Designing a minibinder against a Bacillales glyoxalase

This site on a glyoxalase from Bacillales posed a mixed chemical problem. Nonpolar side chains and exposed loop backbone lay beside a helix bearing both acidic and basic residues, and a helical binder of 69 residues had to accommodate them all. Every structure and binding outcome described here was computed, and none was measured.

Target sequence: MTEYLESIHHVQLAAPVGGEEKARRFYKDILGFTEVEKPAQMRANGGCWFEQGSISLHIGIETPFVPAERAHPALYTSHLEDLAERLQQYQIDVEFDTRYEGYKRFYVYDPFRNRIEILQRES

Starting binder: MSAEEFLRRMAKLGEESGEEAQNMYRAFERANQQGILEELARELVETAEDAKEPYLREAKRIAEEYLSQ

Computed backbone of the complex, before any changes:
């Protein structure tokens, strides 16, 4: 069987109209992403694009916006506990979970209640 | 305030405040054509509750005025 797919190019999440600055505060200022320029043809749609290491994350404006209850991306880190402490310092709750053997992880919600999984391999 | 006046004020805000405000106006214009203008206005007020950006604070004020009565 041919392997037609190779890797994830980017993750697309959504936000309500007017949400760009809240997205910047969470993804750029807290999580350490860098905002990158959108292609000129896509700027009128609003939203923001972010990058960190090999991660490319797009926040698009969706009208009306309703967050998914279960669908979410999962992002690796090598600094799980430090990131959890950083999030708590910004008064953002995290939900630790031990059910995935071989990993330590938590869930966090962005300002729009998009669910995001953060995980690290247990050494 | 009527839908037409709301859209006029949002368009003026967009012209005065730049690309993100213009994109926001276009979202309201489409919402009006789709019959969900009030729903989107309520969504903006919530989203901009603690906004620091001048155009978002003004958009919130306009939306609050539109939604009153």
């Amino acid at each position: 069987m041919t392997e037609y797919l190779e890797s994830i190019h980017h993750v697309q999440l959504a936000a309500p109209v007017g949400g760009e600055e809240k997205a910047r505060r969470f993804y750029k200022d807290i999580l350490g992403f860098t905002e990158v320029e959108k292609p000129a043809q896509m700027r009128a749609n609003g939203g923001c694009w972010f990058e960190q290491g090999s991660i490319s994350l797009h926040i698009g404006i969706e009208t009306p916006f309703v967050p998914a209850e279960r669908a979410h991306p999962a992002l690796y880190t090598s600094h799980l506990e430090d990131l959890a402490e950083r999030l708590q310092q910004y008064q953002i709750d995290v939900e630790f979970d031990t059910r995935y053997e071989g990993y330590k992880r938590f869930y966090v919600y962005d300002p729009f209640r998009n669910r995001i999984e953060i995980l690290q391999r247990e050494s | 305030m009527s839908a037409e006046e709301f859209l006029r004020r949002m368009a003026k805000l967009g012209e005065e405040s730049g690309e993100e405000a213009q994109n926001m106006y276009r979202a309201f214009e489409r919402a009006n054509q789709q019959g969900i203008l009030e729903e989107l206005a309520r969504e903006l007020v919530e989203t901009a509750e603690d906004a620091k950006e001048p155009y978002l604070r003004e958009a919130k004020r306009i939306a609050e005025e539109y939604l009153s009565q």

All changes were in the binder. Each mutant was built from the best design so far, the working design, and compared with it.

The first mutant combined p.Ala11Lys, p.Glu20Asp and p.Lys52Glu. Ala11 and Lys52 had no steady target contact, while binder Glu20 formed a salt bridge with target Arg24 near the like charges of target Glu20 and Glu21. Our model estimated that these changes greatly boosted binding, and this became the working design. Asp20 kept the bridge without crowding target Glu21, Glu52 gained a salt bridge to target Arg25 and a backbone hydrogen bond to target Glu21, and Lys11 made no steady contact. Better charge matching probably helped, though no change was tested alone.

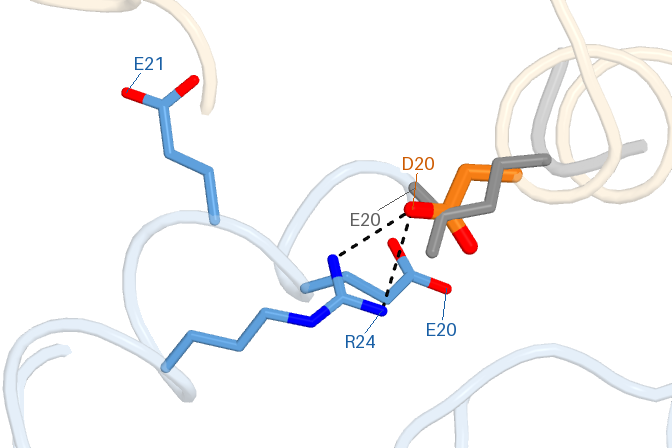
The change p.Glu20Asp beside target Glu20, Glu21 and Arg24, with the old side chain gray, the new one orange and target residues blue. Throughout, dashed lines are the polar contacts of just the one model drawn; the text goes by what most predictions agree on, which may be fewer bonds.

Next came p.Ala27Ile and p.Glu53Ala. Ala27 had grazed target Val17, and Glu53 had made a backbone hydrogen bond to target Glu21 despite their like charges. The predicted hold on the target was much looser. The model could not place this binder reliably, leaving no contacts to explain why.

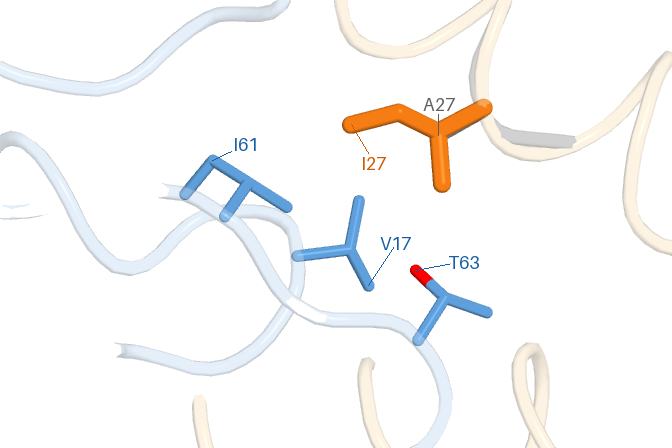
The change p.Ala27Ile, overlaid on the earlier pose, with target Val17, Ile61 and Thr63.

Another mutant paired p.Ala27Ile with p.Glu43Gln. Glu43 had rested against target Pro16 and hydrogen-bonded to the backbone of target Phe65. This variant was predicted to be affinity-lowering. The binder sat differently, with Ile27 against target Glu62 and Pro64, while Gln43 kept the hydrogen bond but left target Pro16. The shifted pose may have fitted less well.

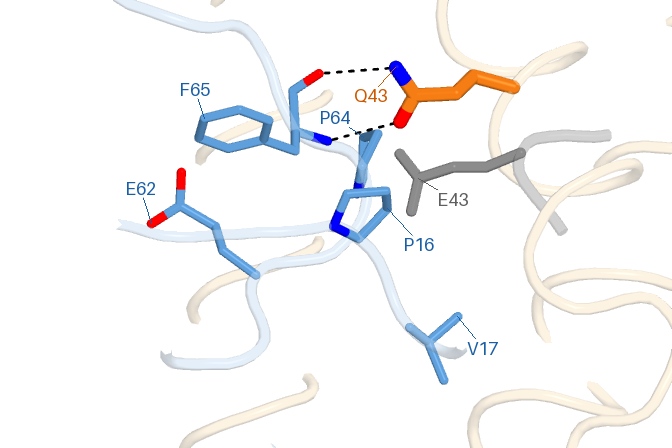
The change p.Glu43Gln with target Pro16, Val17, Glu62, Pro64 and Phe65.

The next mutant added p.Tyr25Phe, at a position without steady target contact, to p.Ala27Ile and p.Glu43Gln. Our model estimated that the trio greatly diminished binding. The pose again shifted, with Ile27 on target Glu62 and Pro64 and Gln43 also against that proline. Phe25 stayed off the target, so its role was unclear.

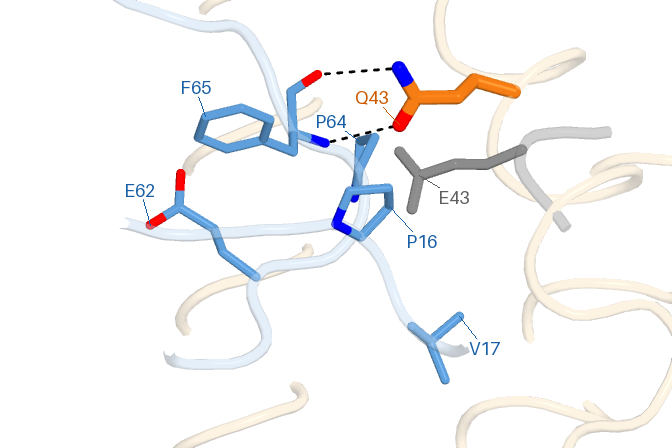
The change p.Glu43Gln near target Pro16, Val17, Glu62, Pro64 and Phe65.

Then p.Arg26Asn, which replaced a residue just brushing target Ala44, joined p.Glu43Gln and p.Glu53Ala. The computed hold was far looser. No dependable pose emerged, and removing three charged side chains at once obscured the cause.

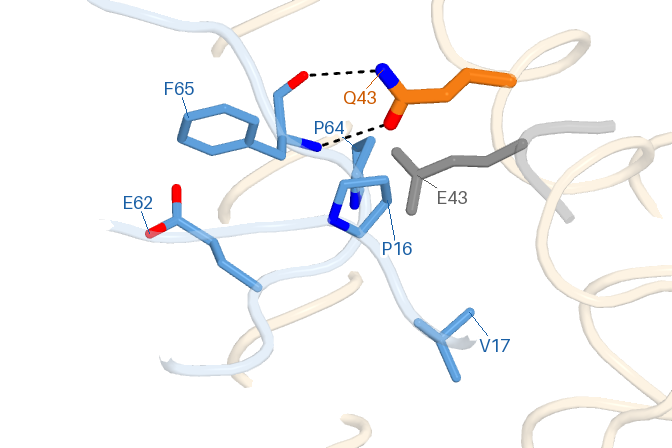
Target Pro16, Val17, Glu62, Pro64 and Phe65 around p.Glu43Gln.

The pair p.Arg26Asn and p.Ala27Ile altered neighbors that had lightly touched target Ala44 and Val17, respectively. This variant was predicted to be strongly affinity-lowering, and its placement was uncertain. Asparagine favors helices less than arginine does, which may have unsettled the binder's second helix.

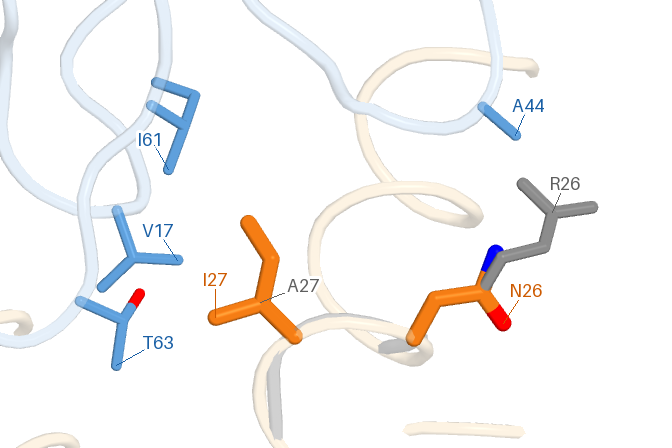
The changes p.Ala27Ile and p.Arg26Asn, overlaid on the earlier pose, with target Val17, Ala44, Ile61 and Thr63.

Next, p.Arg26Asn and p.Glu43Gln came with p.Pro54Ala, whose proline had no steady target contact. Our model estimated that binding fell sharply. It found no trustworthy pose, so the proline's contribution remained unknown.

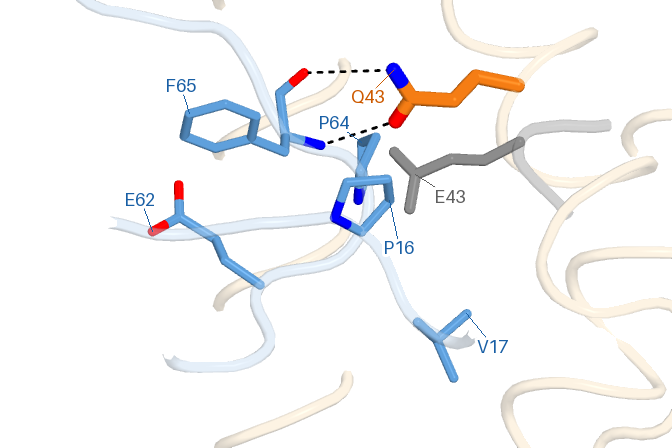
The change p.Glu43Gln among target Pro16, Val17, Glu62, Pro64 and Phe65.

The same p.Arg26Asn and p.Glu43Gln were then combined with p.Arg57Lys, at another position off the interface. The predicted hold was much looser, again without a reliable pose. Suspicion fell on the recurring pair, although neither was isolated.

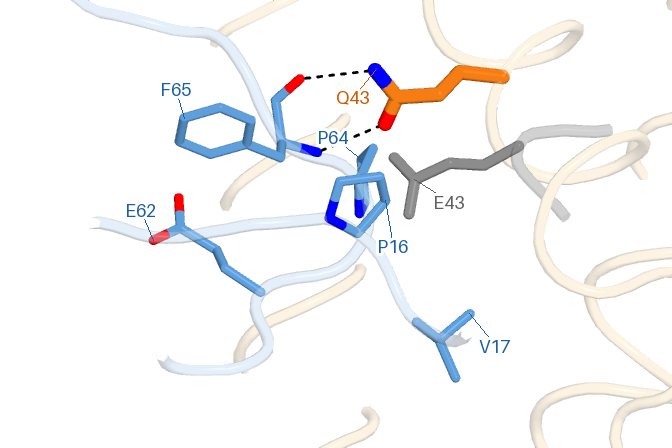
The change p.Glu43Gln beside target Pro16, Val17, Glu62, Pro64 and Phe65.

The following mutant carried p.Tyr25Phe, p.Ala27Ile and p.Glu53Ala. Tyr25 had been off the interface, Ala27 at the edge of target Val17, and Glu53 beside target Glu21. This variant was predicted to be affinity-enhancing and became the working design. Ile27 nestled against target Val17 and Ile61, and binder Phe28 also reached that valine. Ala53 kept the backbone hydrogen bond without the charge repulsion, although Asp20 and Glu52 lost some packing.

The comparison with earlier mutants was instructive. The changes at 27 and 53 had fared badly without p.Tyr25Phe, yet Phe25 made no steady target contact and had not rescued the mutant containing Gln43. It may have acted within the binder, helping to present Ile27, but the contacts did not establish this.

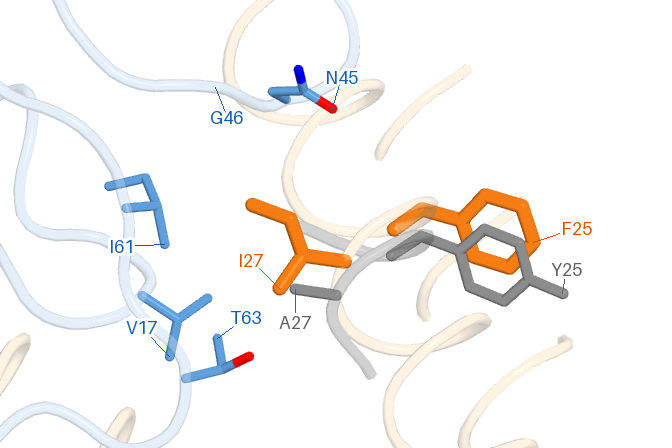
The changes p.Ala27Ile and p.Tyr25Phe with target Val17, Asn45, Gly46, Ile61 and Thr63.

Aromatic side chains came next, through p.Glu43Trp and p.Thr47Tyr. Glu43 had contacted target Pro16 and Phe65, while Thr47 had lain on target Pro16 and Gly18, with a backbone hydrogen bond to target Lys22. Our model estimated that the pair greatly diminished binding. Trp43 lost its hydrogen bond, Tyr47 left target Gly18, and binder Glu39 left target Pro64. The rings were probably too bulky to lie snugly on these loops.

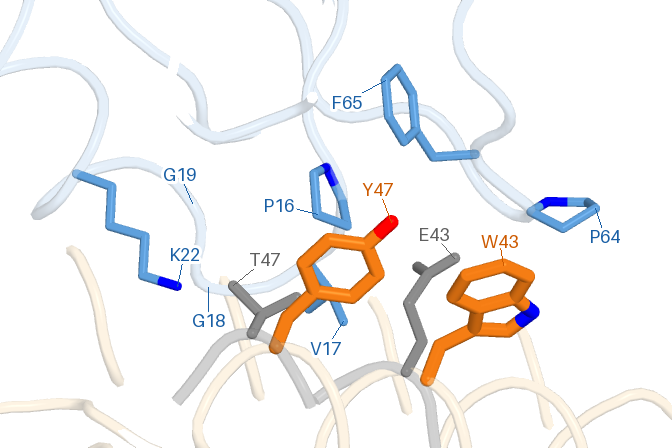
The changes p.Thr47Tyr and p.Glu43Trp with target Pro16, Gly18, Lys22, Pro64 and Phe65.

The changes p.Glu39Phe, p.Leu40Tyr and p.Glu43Arg altered one face of the third helix. Glu39 had touched target Pro64, Leu40 had covered target Val17 and Thr63, and Glu43 had bonded to the backbone of target Phe65. The computed hold was far looser, with no convincing pose. Added bulk was a plausible cause, as was losing a carboxylate able to accept a backbone hydrogen bond.

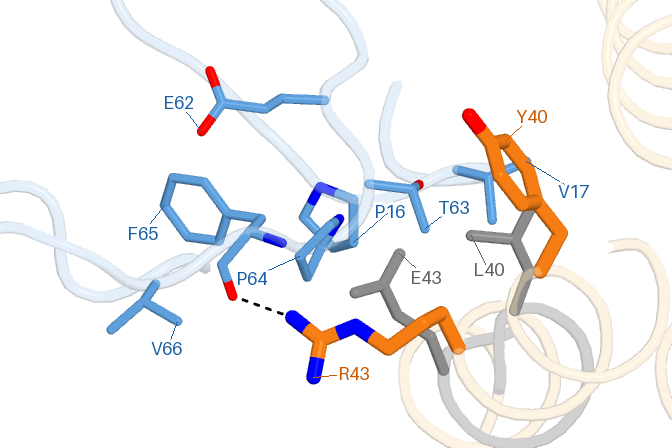
The changes p.Glu43Arg and p.Leu40Tyr with target Pro16, Val17, Thr63, Pro64 and Phe65.

Another mutant combined p.Ala41Met, p.Glu52Asp and p.Ala53Glu. Ala41 had no steady target contact, whereas Glu52 and Ala53 both made backbone hydrogen bonds to target Glu21. This variant was predicted to be strongly affinity-lowering and could not be placed reliably. Restored repulsion might have contributed, but an earlier working design had tolerated Glu53.

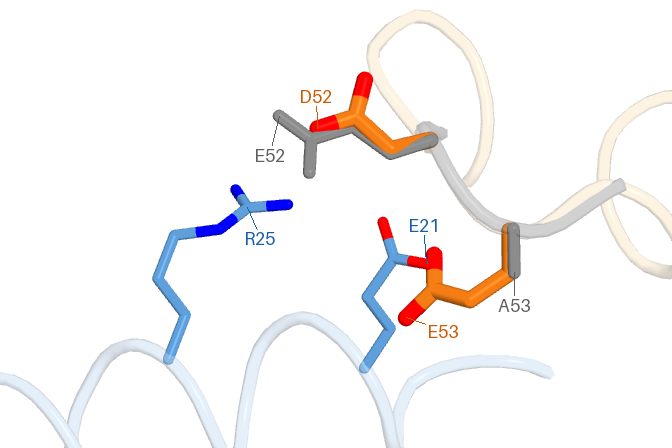
The changes p.Glu52Asp and p.Ala53Glu, overlaid on the earlier pose, with target Glu21 and Arg25.

Next were p.Leu40Lys, p.Glu43Gln and p.Glu52Arg, replacing residues that had met target Val17, Phe65 and Glu21, respectively. Our model estimated that binding dropped steeply, and it settled on no clear pose. Lys40 would have brought charge onto a nonpolar patch, and Arg52 might have repelled target Arg25.

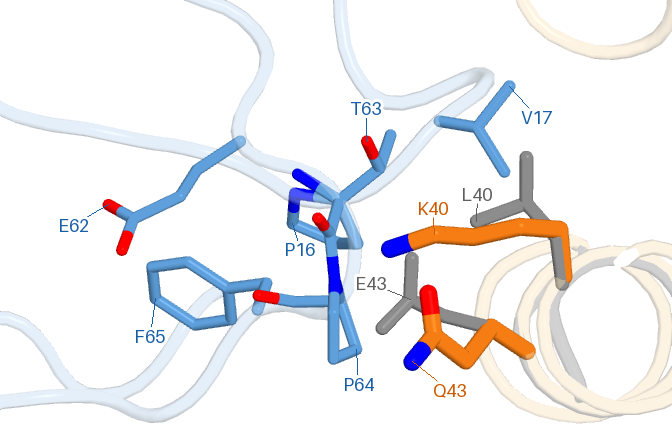
The changes p.Glu43Gln and p.Leu40Lys, overlaid on the earlier pose, with target Pro16, Val17, Thr63, Pro64 and Phe65.

Then came p.Glu19Asp, p.Asp20Ser and p.Leu40Gln. Glu19 had skimmed target Arg43, Asp20 had paired with target Arg24, and Leu40 had covered target Val17 and Thr63. The predicted hold was much looser, and the pose was unresolved. Giving up both a salt bridge and a hydrophobic side chain was the likely cost.

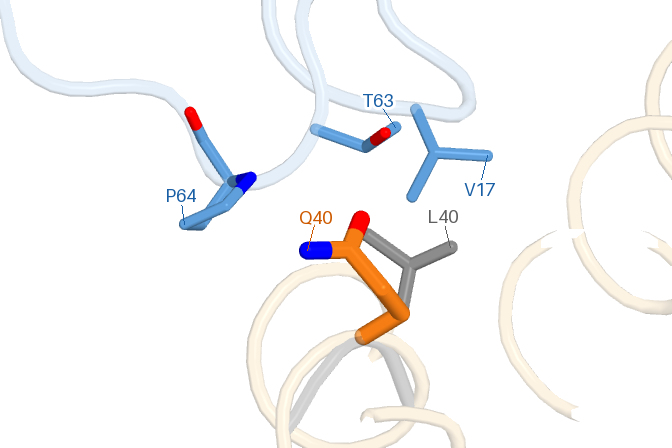
The change p.Leu40Gln, overlaid on the earlier pose, with target Val17, Thr63 and Pro64.

The next mutant carried p.Asn23Asp, p.Glu39Arg and p.Glu52Ser. Asn23 had hydrogen-bonded to the backbone of target Arg43 and touched target Ala44 and Gly46, while Glu39 and Glu52 had met target Pro64 and Glu21, respectively. This variant was predicted to be strongly affinity-lowering. Of the old partners, Asp23 retained only target Gly46. Arg39 stayed on target Pro64, and new hydrogen bonds from Ser52 and binder Arg30 did not compensate. Unlike asparagine, aspartate normally cannot donate a hydrogen bond to a backbone carbonyl, which may explain part of the loss.

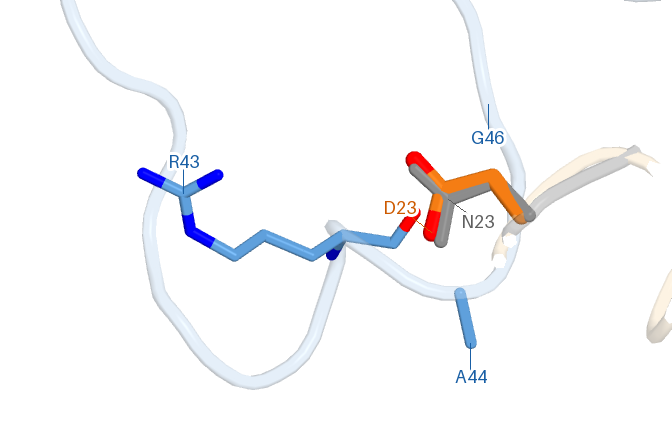
The change p.Asn23Asp with target Arg43, Ala44 and Gly46.

The changes p.Glu46His and p.Thr47Ile followed. Glu46 had scarcely reached target Lys22, and Thr47 had lain on target Pro16 and Gly18. Our model estimated that the pair boosted binding, and this became the working design. Ile47 kept the threonine's contacts and added target Phe112, while His46 made no steady contact. Binder Leu40 gained target Pro64, though Glu43 left target Pro16 and Leu44 left target Val17. Isoleucine probably offered more nonpolar surface in a similarly branched shape, but it was not tested alone.

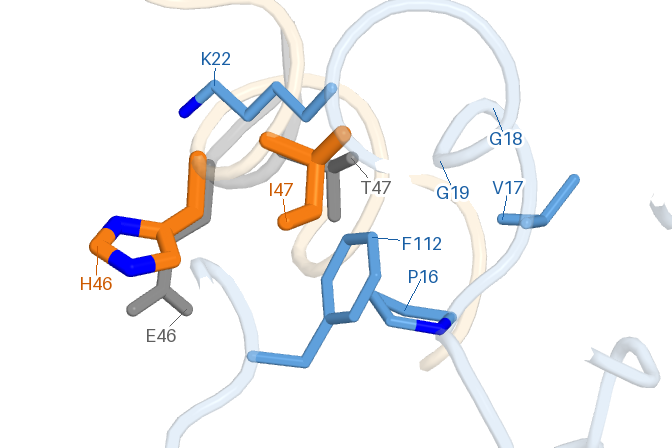
The changes p.Thr47Ile and p.Glu46His with target Pro16, Gly18, Lys22 and Phe112.

Next, p.Ile27Val and p.Glu39Arg replaced residues lying against target Val17 and Ile61, and target Pro64, respectively. The computed hold was far looser. Both new residues kept the same partners, so the contacts did not explain the drop, although Arg39 had also appeared in an earlier losing mutant.

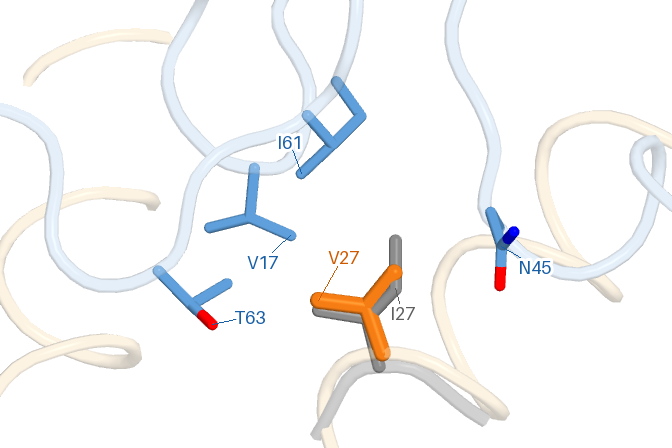
The change p.Ile27Val with target Val17, Asn45, Ile61 and Thr63.

Another mutant combined p.Ile36Met, p.Ile47Leu and p.Leu56Phe. Ile36 had touched target Thr63, Ile47 had reached target Pro16, Gly18 and Phe112, and Leu56 had rested on target Gly18 and Glu21. This variant was predicted to be strongly affinity-lowering and had no dependable pose. All three stayed hydrophobic, suggesting that shape mattered too.

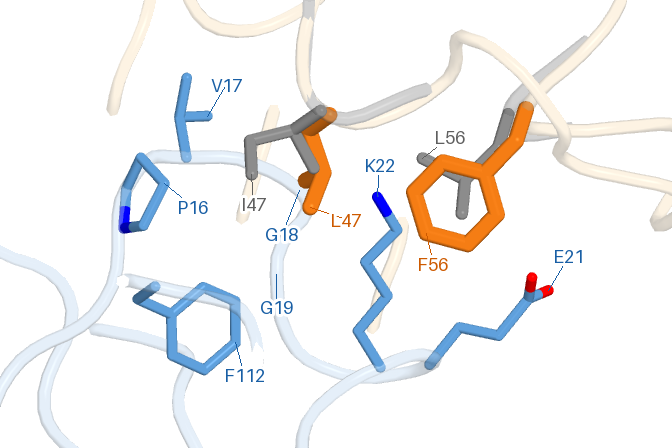
The changes p.Ile47Leu and p.Leu56Phe, overlaid on the earlier pose, with target Pro16, Gly18, Glu21 and Phe112.

The reversions p.Ile27Ala and p.Ile47Thr removed the isoleucines that had reached target Val17 and Ile61, and target Phe112, respectively. Our model estimated that they greatly diminished binding. Ala27 only grazed target Val17, Thr47 missed target Phe112, and binder Phe28 left the valine. Some earlier contacts returned, but the result suggested that at least one isoleucine was important.

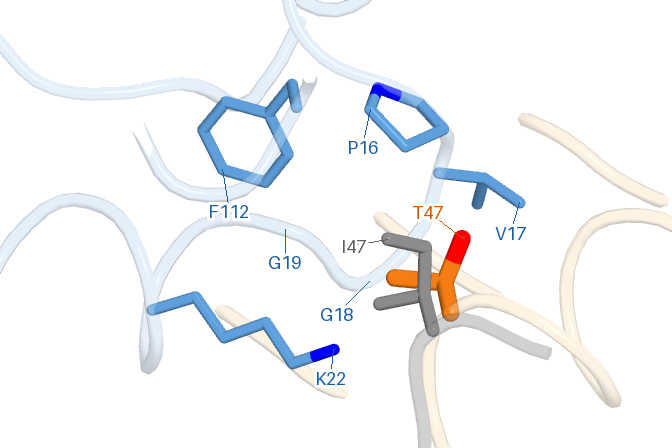
The change p.Ile47Thr with target Pro16, Gly18, Lys22 and Phe112.

The best design overall carried p.Ala11Lys, p.Glu20Asp, p.Tyr25Phe, p.Ala27Ile, p.Glu46His, p.Thr47Ile, p.Lys52Glu and p.Glu53Ala. It was predicted to bind far better than the starting binder, with a confidently modelled interface.

Final binder: MSAEEFLRRMKKLGEESGEDAQNMFRIFERANQQGILEELARELVHIAEDAEAPYLREAKRIAEEYLSQ

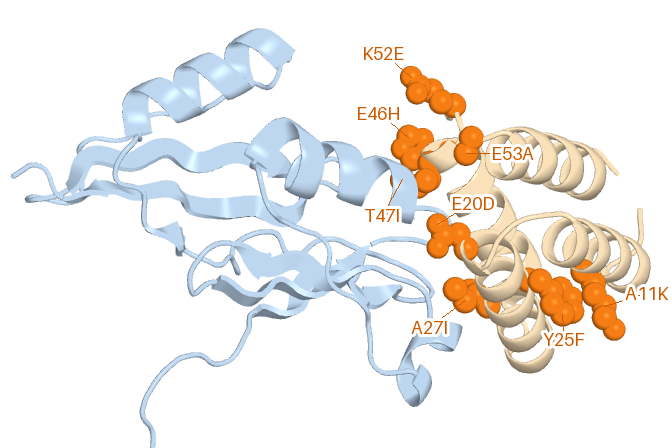
The final complex, with the target pale blue, the binder pale orange and side chains that differ from the start as orange spheres.

The predictions favored a closely fitted nonpolar center. Binder Ile27, Phe28 and Leu40 covered target Val17, with Ile27 also reaching target Ile61, and Ile47 spanned target Pro16, Gly18 and Phe112. Ile27 appeared in a winning mutant only alongside Phe25 and Ala53. Around this center, the predictions favored Asn23 and Glu43 for hydrogen bonds to the target backbone, acidic residues at binder positions 19, 20, 50 and 52 facing target Arg43, Arg24, Lys22 and Arg25, respectively, and uncharged Ala53 beside target Glu21. They disfavored mutants with aromatic bulk at 43 and 47, polar or aromatic replacements for Leu40, Asn26, Arg39 or Gln43, although each of these was tested only in combination with other changes.